# Nanobody design review: a Chloroflexota 3-keto-disaccharide hydrolase domain

The target is a 3-keto-disaccharide hydrolase domain-containing protein from Chloroflexota, and the sequence used may be one domain of it. Its site combines aromatic side chains on β-strands with acidic and polar groups, many of them in loops.

Target sequence: MQNDISINVEATKAGGPDDNEFGVICRYQDSDNFYYLFITSDGHAGIFMFKNNEGTLLTGDALISSDAIKQGAATNSIRADCAGSTLTLYANNQQIASVTDSSFSSGDVGLIAAANETPGVDILFDNFIVFKAGY

Starting nanobody (VHH, 118 residues): QVQLVETGGGLVQPGGSLKLSCAASGSFNSRNTMGWYRQAPGKQRELVATMNWRGNIISEDSVKGRFTISRDNAKNTVYLQMNSLKPEDTAVYYCNANRKILDSREYWGQGTQVTVSS

Co-folded model of the target and the binder:
Amino acid sequence: MQNDISINVEATKAGGPDDNEFGVICRYQDSDNFYYLFITSDGHAGIFMFKNNEGTLLTGDALISSDAIKQGAATNSIRADCAGSTLTLYANNQQIASVTDSSFSSGDVGLIAAANETPGVDILFDNFIVFKAGY
Amino acid sequence: QVQLVETGGGLVQPGGSLKLSCAASGSFNSRNTMGWYRQAPGKQRELVATMNWRGNIISEDSVKGRFTISRDNAKNTVYLQMNSLKPEDTAVYYCNANRKILDSREYWGQGTQVTVSS
């Protein structure tokens, strides 16, 4: 498929609450249509799809809890593989989730951080690298 | 298009109860923060309670212990259980939803009247 990629970034929570979200976007077509693969500073992760502004948590009914995620003011290595119909999220070299969805086959990549209820989330991204997937 | 539709308003005596419901249209998603605001005649609209998609709640101090917000994410519906109603709670109650990721989008319902009168 078009745009089979692996996205790698180091993300450091520098401030704000642990009830946050940060990670990578793949297959971005517009603000209503994209995949979002993320972790939280409170040790959770997920893969979200926005399709025509409808959001679906592809990883299940709840966020995934993982000890691989460093909580609080920490640096996490995030990798997202968006290849074929498979979306795979890694944190600190450990696979956290792998899901299938065929809604999008192409589009842009990006980085995103979001606060939930408490504002002031400050995430520093470094070493953002995109590779062609499937070497 | 996103539409929010409130139901459950009406006339109730002081000390009574009502349950408000707000259903969102199908182009809406569980990632939004949803909640309730109210506006009494001649006053500014004020927050009553909100709940984000992870279940975190903010509510106004004057309604804590009397009003309970809940959500059914599968139905894109938010509820407000209103107990121990007082005349001061008389207002139009508005459903609100807010997408707070990537770009911000805010949606309002048409409102439902709650009247607390002896």

All structures and binding effects described here are inferred by computation, not observed. Numbering is sequential along each chain and follows no antibody scheme. Residues belong to the binder unless marked as the target's.

At the start, CDR1 lies against target Phe48 and Phe50, CDR2 meets target Asp19, Asp42 and Glu117, and CDR3 covers target Ser31, Asp32, Phe34 and Tyr36. Each mutant is made from the parent, meaning the best design so far, and compared with it.

## Arg31→Tyr + Asn52→Ser

In CDR1, Arg31 forms a salt bridge with target Glu21 and rests on target Phe48 and Phe50. In CDR2, Asn52 hydrogen-bonds to target Glu117. The mutant's predicted interface is better than the starting one, and it becomes the parent.

Tyr31 makes no lasting contact, while Ser52 fits against target Asn116 and Glu117, bonding to the latter through its backbone. Asn32 and Thr33 also reach target Asn116. The smaller serine may let this loop settle closer, though neither replacement is tested alone.

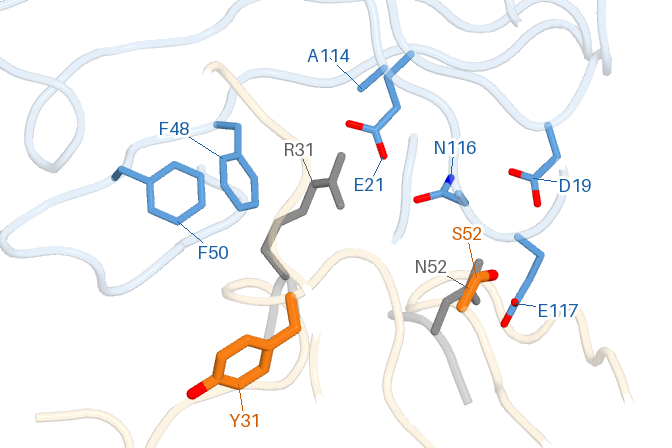
Arg31→Tyr + Asn52→Ser near target Glu21, Phe48, Asn116 and Glu117, with old side chains gray, new ones orange and target residues blue. The close-ups each come from a single predicted structure, whose polar contacts are dashed; the description keeps to bonds found in a majority of the models.

## Ile101→Arg + Asp103→Glu

In CDR3, Ile101 sits on target Phe34, Tyr36, Phe50 and Ile112, and Asp103 grazes target Ser31. The double replacement is predicted to enhance affinity, and both changes are carried forward.

Arg101 lies across target Tyr36, Phe48 and Phe50 and forms a salt bridge with target Glu21, while Glu103 hydrogen-bonds to target Ser31. Arginine plausibly suits this spot because it can cover aromatic rings and still deliver a positive charge to the acid beside them.

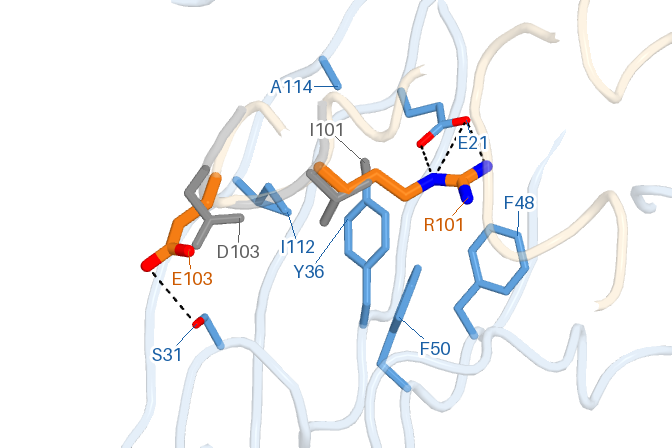
Ile101→Arg + Asp103→Glu with target Glu21, Ser31, Tyr36 and Phe50.

## Asn56→Ser + Arg105→Phe

Asn56 in CDR2 hydrogen-bonds to target Asp19. Arg105 in CDR3 pairs with target Asp32 and bonds to target Ser31 and Asn53. Modelling places this mutant far below the parent.

No reliable binding geometry emerges. Phenylalanine can replace none of arginine's polar bonds, which is a likely cause.

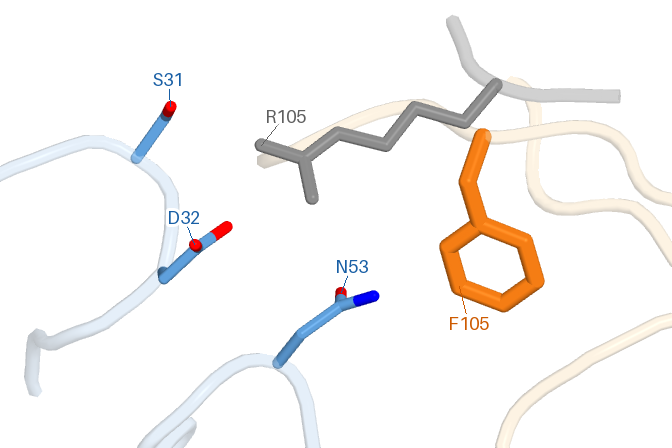
Arg105→Phe, laid onto the parent's pose, beside target Ser31, Asp32 and Asn53.

## Asn56→Ser + Leu102→Val

Asn56 bonds to target Asp19, and Leu102 in CDR3 touches target Ile25, Tyr28, Ser31 and Phe34. Grafting the pair onto the parent leaves its predicted grip about the same, so the parent stays.

Ser56 only brushes target Asp19 and Glu117. Val102 retains target Ser31 and Phe34, and Arg101 gains target Ile112, so a smaller hydrophobe seems tolerable. The result also points to Phe105 as the previous mutant's main problem.

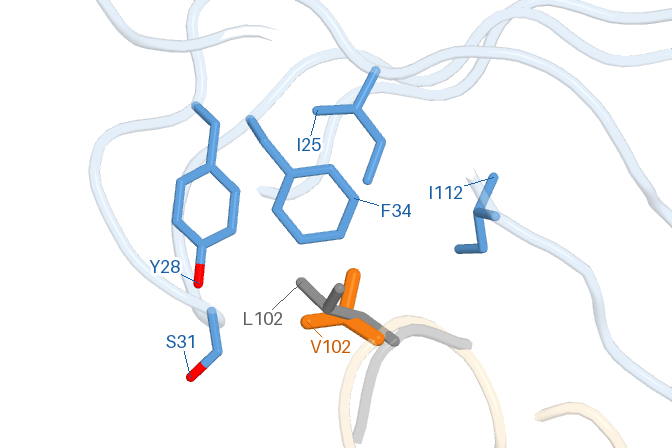
Leu102→Val among target Ile25, Tyr28, Ser31 and Phe34.

## Ser52→Asp + Arg101→Asn

Ser52 lies against target Asn116 and Glu117, while Arg101 spans the aromatic patch to target Glu21. The computed interface is far worse than the parent's.

Asp52 keeps the serine's contacts but brings negative charge close to target Asp19 and Glu117. Asn101 touches only target Phe50. Repulsion and the lost salt bridge probably both contribute.

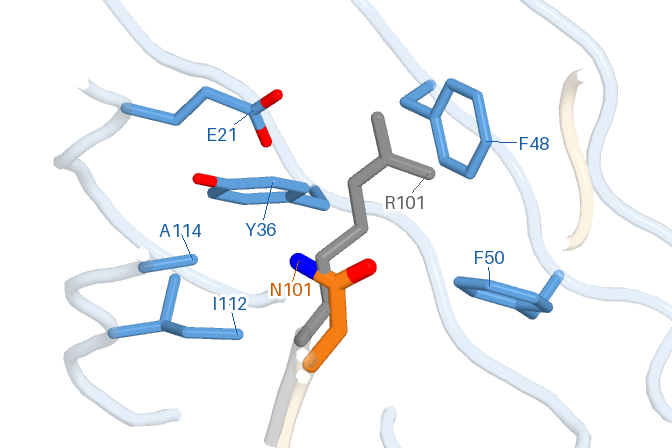
Arg101→Asn with target Glu21, Tyr36, Phe48 and Phe50.

## Gly26→Leu + Asn56→Ser

Gly26 in CDR1 scarcely reaches target Glu54, and Asn56 bonds to target Asp19. These replacements raise the expected affinity, and the mutant becomes the parent.

Leu26 rests on target Asn53 and Glu54, and neighbouring Ser27 gains hydrogen bonds to target Glu54 and the backbone of target Gly55. Ser56 keeps the bond to target Asp19. The added CDR1 contact is the likelier source of the gain, although a contribution from Ser56 cannot be excluded.

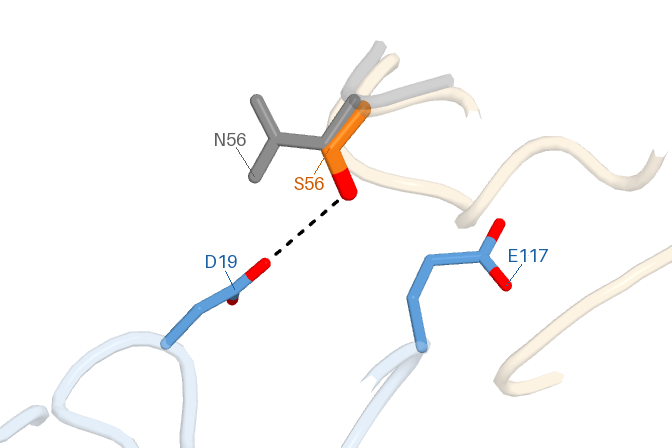
Asn56→Ser beside target Asp19 and Glu117.

## Ser52→Ala + Leu102→Gly

Ser52 meets target Asn116 and Glu117, and Leu102 contacts target Ile25, Tyr28, Ser31, Phe34 and Ile112. The prediction puts this mutant below the parent.

Both new residues make only glancing contact, and Met51 loses its backbone bond to target Glu117. Glycine presumably leaves the hydrophobic patch uncovered, while alanine may sit less well against the polar loop.

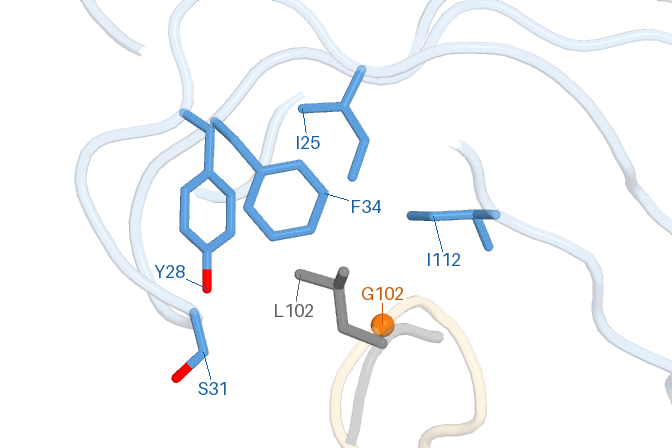
Leu102→Gly among target Ile25, Tyr28, Phe34 and Ile112.

## Ser30→Thr + Thr50→Arg

Ser30 in CDR1 hydrogen-bonds to the backbone of target Gly55, and Thr50 in CDR2 to target Glu117. Adding these replacements to the parent loosens its modelled grip.

Thr30 keeps its bond, and Arg50 gains a salt bridge with target Glu117. However, Ser27 loses bonds to target Glu54 and Gly55, and Asn32 loses one to target Glu21. Disturbance of CDR1 may outweigh the new charge pair.

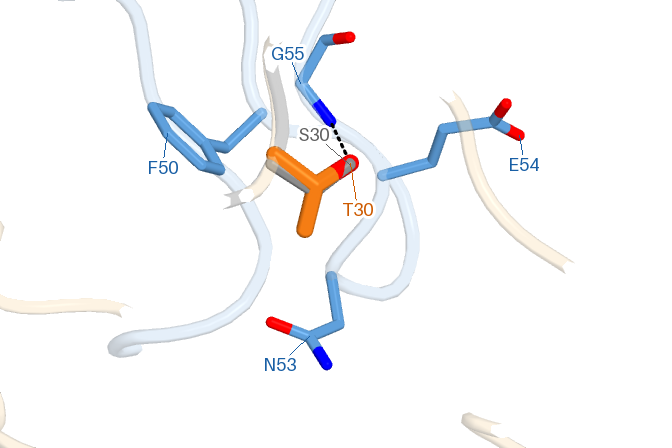
Ser30→Thr near target Asn53, Glu54 and Gly55.

## Leu26→Tyr + Glu103→Arg

Leu26 leans on target Asn53 and Glu54, and Glu103 bonds to target Ser31. The interface is predicted to be far worse than the parent's.

This mutant cannot be placed on the target with confidence, so contacts offer no explanation. Either tyrosine's bulk or the charge reversal in an already basic CDR3 could be responsible.

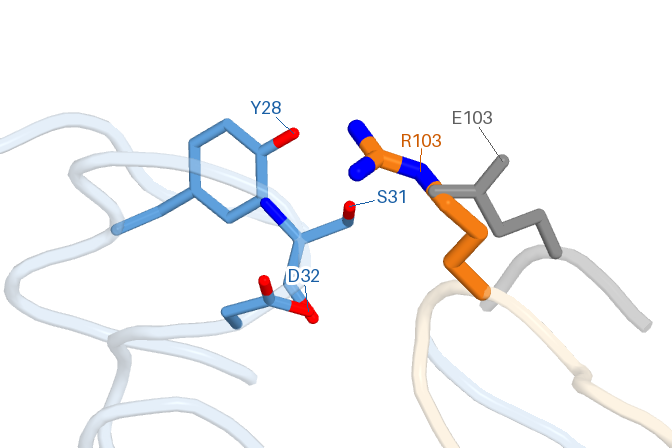
Glu103→Arg, laid onto the parent's pose, near target Tyr28, Ser31 and Asp32.

## Arg101→Glu + Glu103→Asn

Arg101 pairs with target Glu21 over the aromatic patch, and Glu103 bonds to target Ser31. The replacements sharply reduce predicted affinity.

Glu101 still touches target Tyr36, Phe50 and Ile112, but it sets one acid against another at target Glu21. Asn103 loses the hydrogen bond. Turning attraction into repulsion is probably the larger cost.

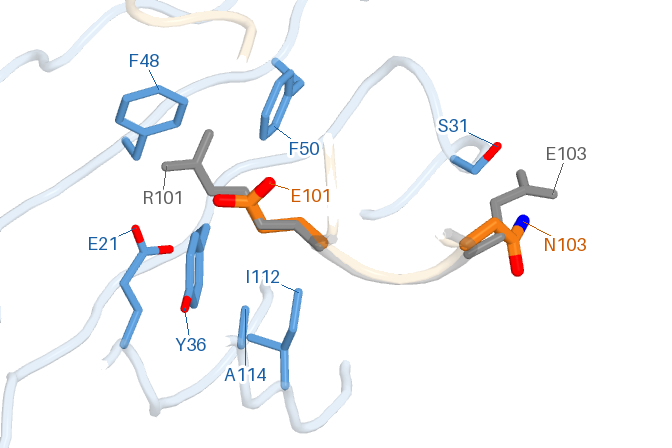
Arg101→Glu + Glu103→Asn with target Glu21, Ser31, Tyr36 and Phe50.

## Ser52→His + Ile57→Lys

In CDR2, Ser52 nestles against target Asn116 and Glu117, while Ile57 only skims the latter. Modelling ranks the mutant far below the parent.

His52 makes marginal contact, and Lys57 finds no steady partner. Asn32 and Thr33 lose target Asn116, and Met51 loses its bond to target Glu117, suggesting that the histidine ring props the surfaces apart.

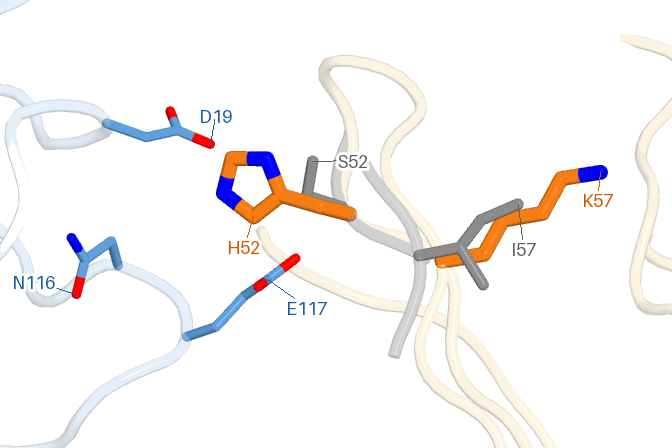
Ser52→His + Ile57→Lys near target Asp19, Asn116 and Glu117.

## Leu26→Gly + Ile58→Lys

Leu26 covers target Asn53 and Glu54, and Ile58 in CDR2 lies on target Glu117. Grafting in this pair weakens the predicted grip.

Both positions lose most of their contact, and Lys58 forms no salt bridge despite the nearby acid. The Ser27 bonds that arrived with Leu26 disappear, supporting the idea that leucine helps seat CDR1.

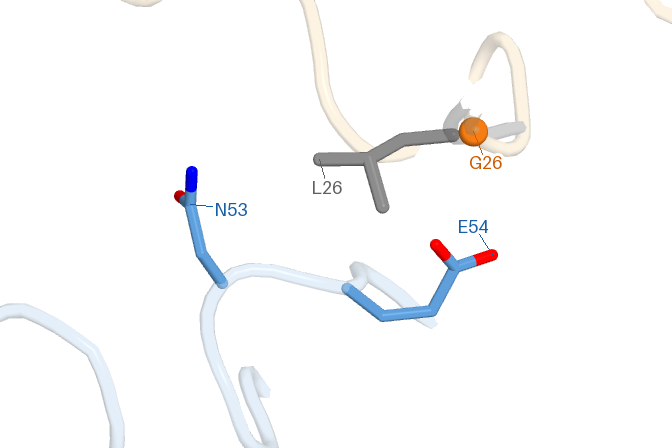
Leu26→Gly beside target Asn53 and Glu54.

## Ser52→Ala + Arg54→Lys

Ser52 contacts target Asn116 and Glu117. Arg54, also in CDR2, bridges target Asp19 and Asp42, bonds to target His44 and touches target Leu63. The modelled interface is much poorer than the parent's.

Ala52 again makes little contact. Lys54 keeps target Asp19 and Leu63 but loses the other partners, probably because an amine cannot span them as arginine's broad guanidinium group does. Both changes may share in the loss.

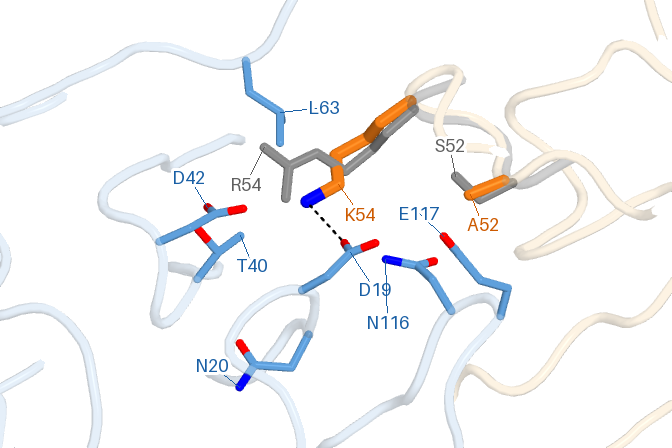
Ser52→Ala + Arg54→Lys with target Asp19, Asp42, Leu63 and Glu117.

## Ser52→Leu + Tyr107→Gly

Ser52 sits against target Asn116 and Glu117, and Tyr107 in CDR3 hydrogen-bonds to target Asn53. Together, the replacements are expected to lower affinity greatly.

Leu52 touches only target Glu117, without the backbone bond, and Thr33 loses its hold on the same loop. Gly107 has no stable contact. Crowding at one position and a missing side chain at the other are plausible causes.

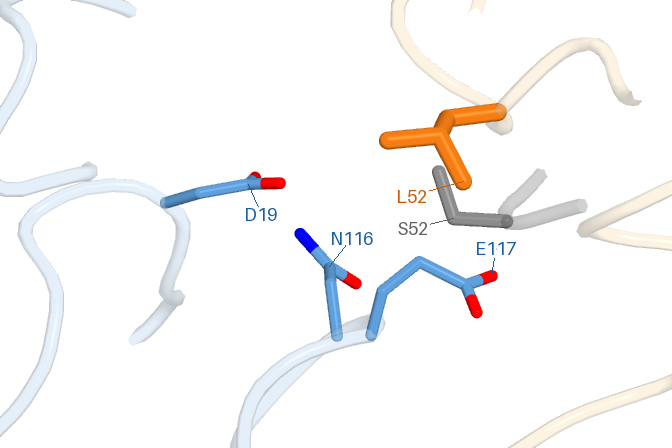
Ser52→Leu near target Asp19, Asn116 and Glu117.

## Thr50→Val + Ile58→Leu

Thr50 hydrogen-bonds to target Glu117, and Ile58 rests on that same residue. The prediction places the mutant roughly level with the parent, which is retained.

Leu58 preserves the packing, but Val50 cannot make the hydrogen bond, and the backbone bonds from Met51 and Ser52 to target Glu117 also vanish. The contacts do not explain why this costs so little.

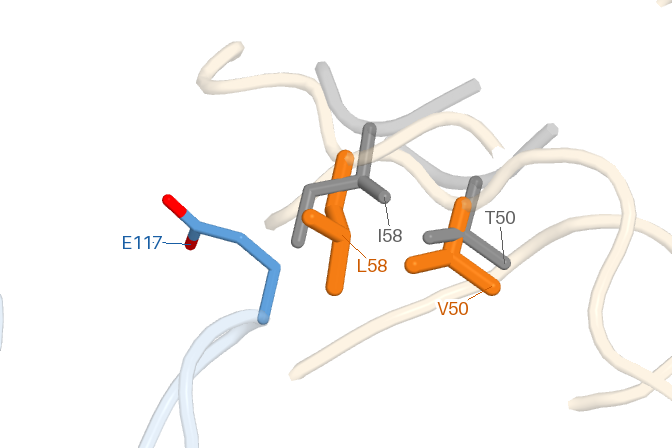
Thr50→Val + Ile58→Leu beside target Glu117.

## Arg101→Leu + Leu102→Ile

Arg101 joins target Glu21 and the aromatic patch, while Leu102 covers the surface around target Ile25 and Phe34. Building both replacements into the parent greatly loosens its computed grip.

Leu101 retains target Tyr36, Phe50 and Ile112 but loses target Glu21 and Phe48. Ile102 gives up only target Ile25. The likely lesson is that hydrophobic contact at position 101 cannot stand in for the salt bridge.

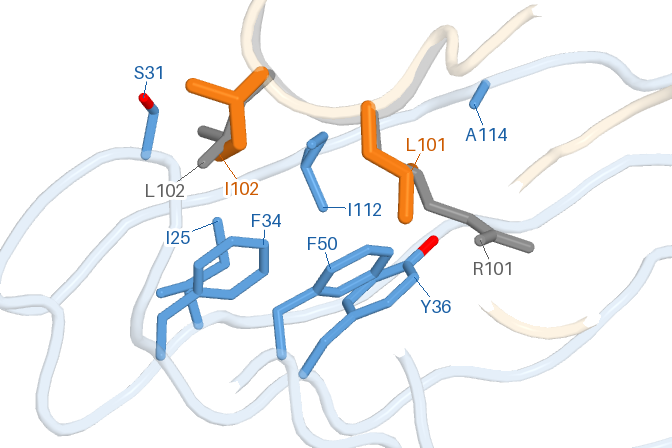
Arg101→Leu + Leu102→Ile among target Ile25, Phe34, Tyr36 and Phe50.

## Ser30→Thr + Arg101→Lys

Ser30 bonds to the backbone of target Gly55, and Arg101 contacts target Glu21, Tyr36, Phe48, Phe50 and Ile112. The predicted interface is worse than the parent's.

Lys101 keeps the salt bridge and aromatic contacts but loses target Ile112. Thr30 holds its bond, yet Ser27 loses one to target Glu54, as in the earlier Thr30 mutant. Retained charge may explain why the loss is milder than with asparagine, glutamate or leucine at 101, and threonine may account for some of it.

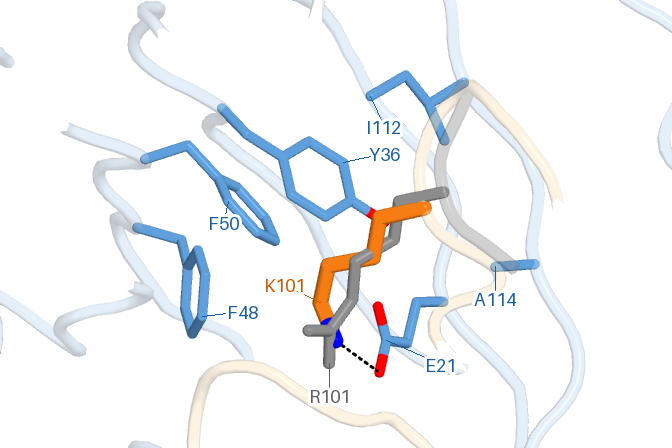
Arg101→Lys with target Glu21, Tyr36, Phe48 and Ile112.

## The resulting design

The best design is the parent established by Gly26→Leu + Asn56→Ser, which also carries Arg31→Tyr + Asn52→Ser and Ile101→Arg + Asp103→Glu. It is predicted to bind far better than the starting nanobody, and its interface is modelled with confidence.

Final sequence: QVQLVETGGGLVQPGGSLKLSCAASLSFNSYNTMGWYRQAPGKQRELVATMSWRGSIISEDSVKGRFTISRDNAKNTVYLQMNSLKPEDTAVYYCNANRKRLESREYWGQGTQVTVSS

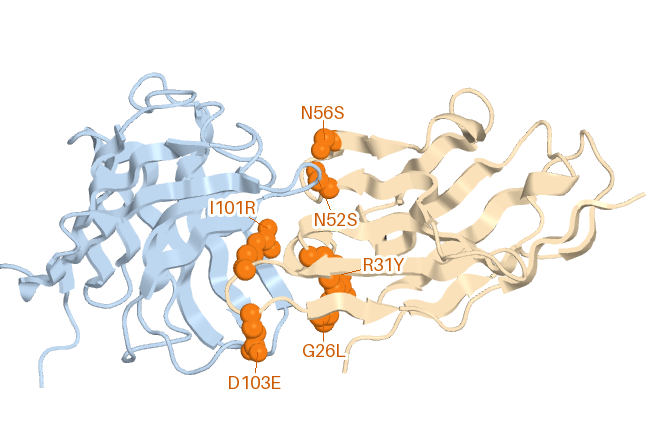
The whole final complex, with the target pale blue, the binder pale orange and side chains that differ from the start as orange spheres.

## What this target wants from a binder

Because replacements come in pairs, preferences at single positions are inferences. The predictions favor arginine where it can engage several partners: Arg101 on target Glu21 and the aromatic patch, Arg54 between target Asp19 and Asp42, and Arg105 at target Ser31, Asp32 and Asn53. Positive charge alone seems insufficient, since mutants adding it at binder positions 50, 57, 58 or 103 all fare worse.

Around these anchors, the predictions favor a small, polar Ser52 against target Asn116 and Glu117, Leu26 with Ser27 along target Asn53 to Gly55, and a hydrophobic side chain such as leucine or valine at 102. Glu103 supplies a hydrogen bond to target Ser31. Trp53 covers target Phe38, Phe48 and Leu63, though it is never varied. Binder positions 50, 56 and 58 appear to accept conservative changes.

The changes to avoid in the binder are bulk, negative charge or alanine at 52, loss of positive charge at 101 or 105, lysine at 54, and glycine at 26, 102 or 107.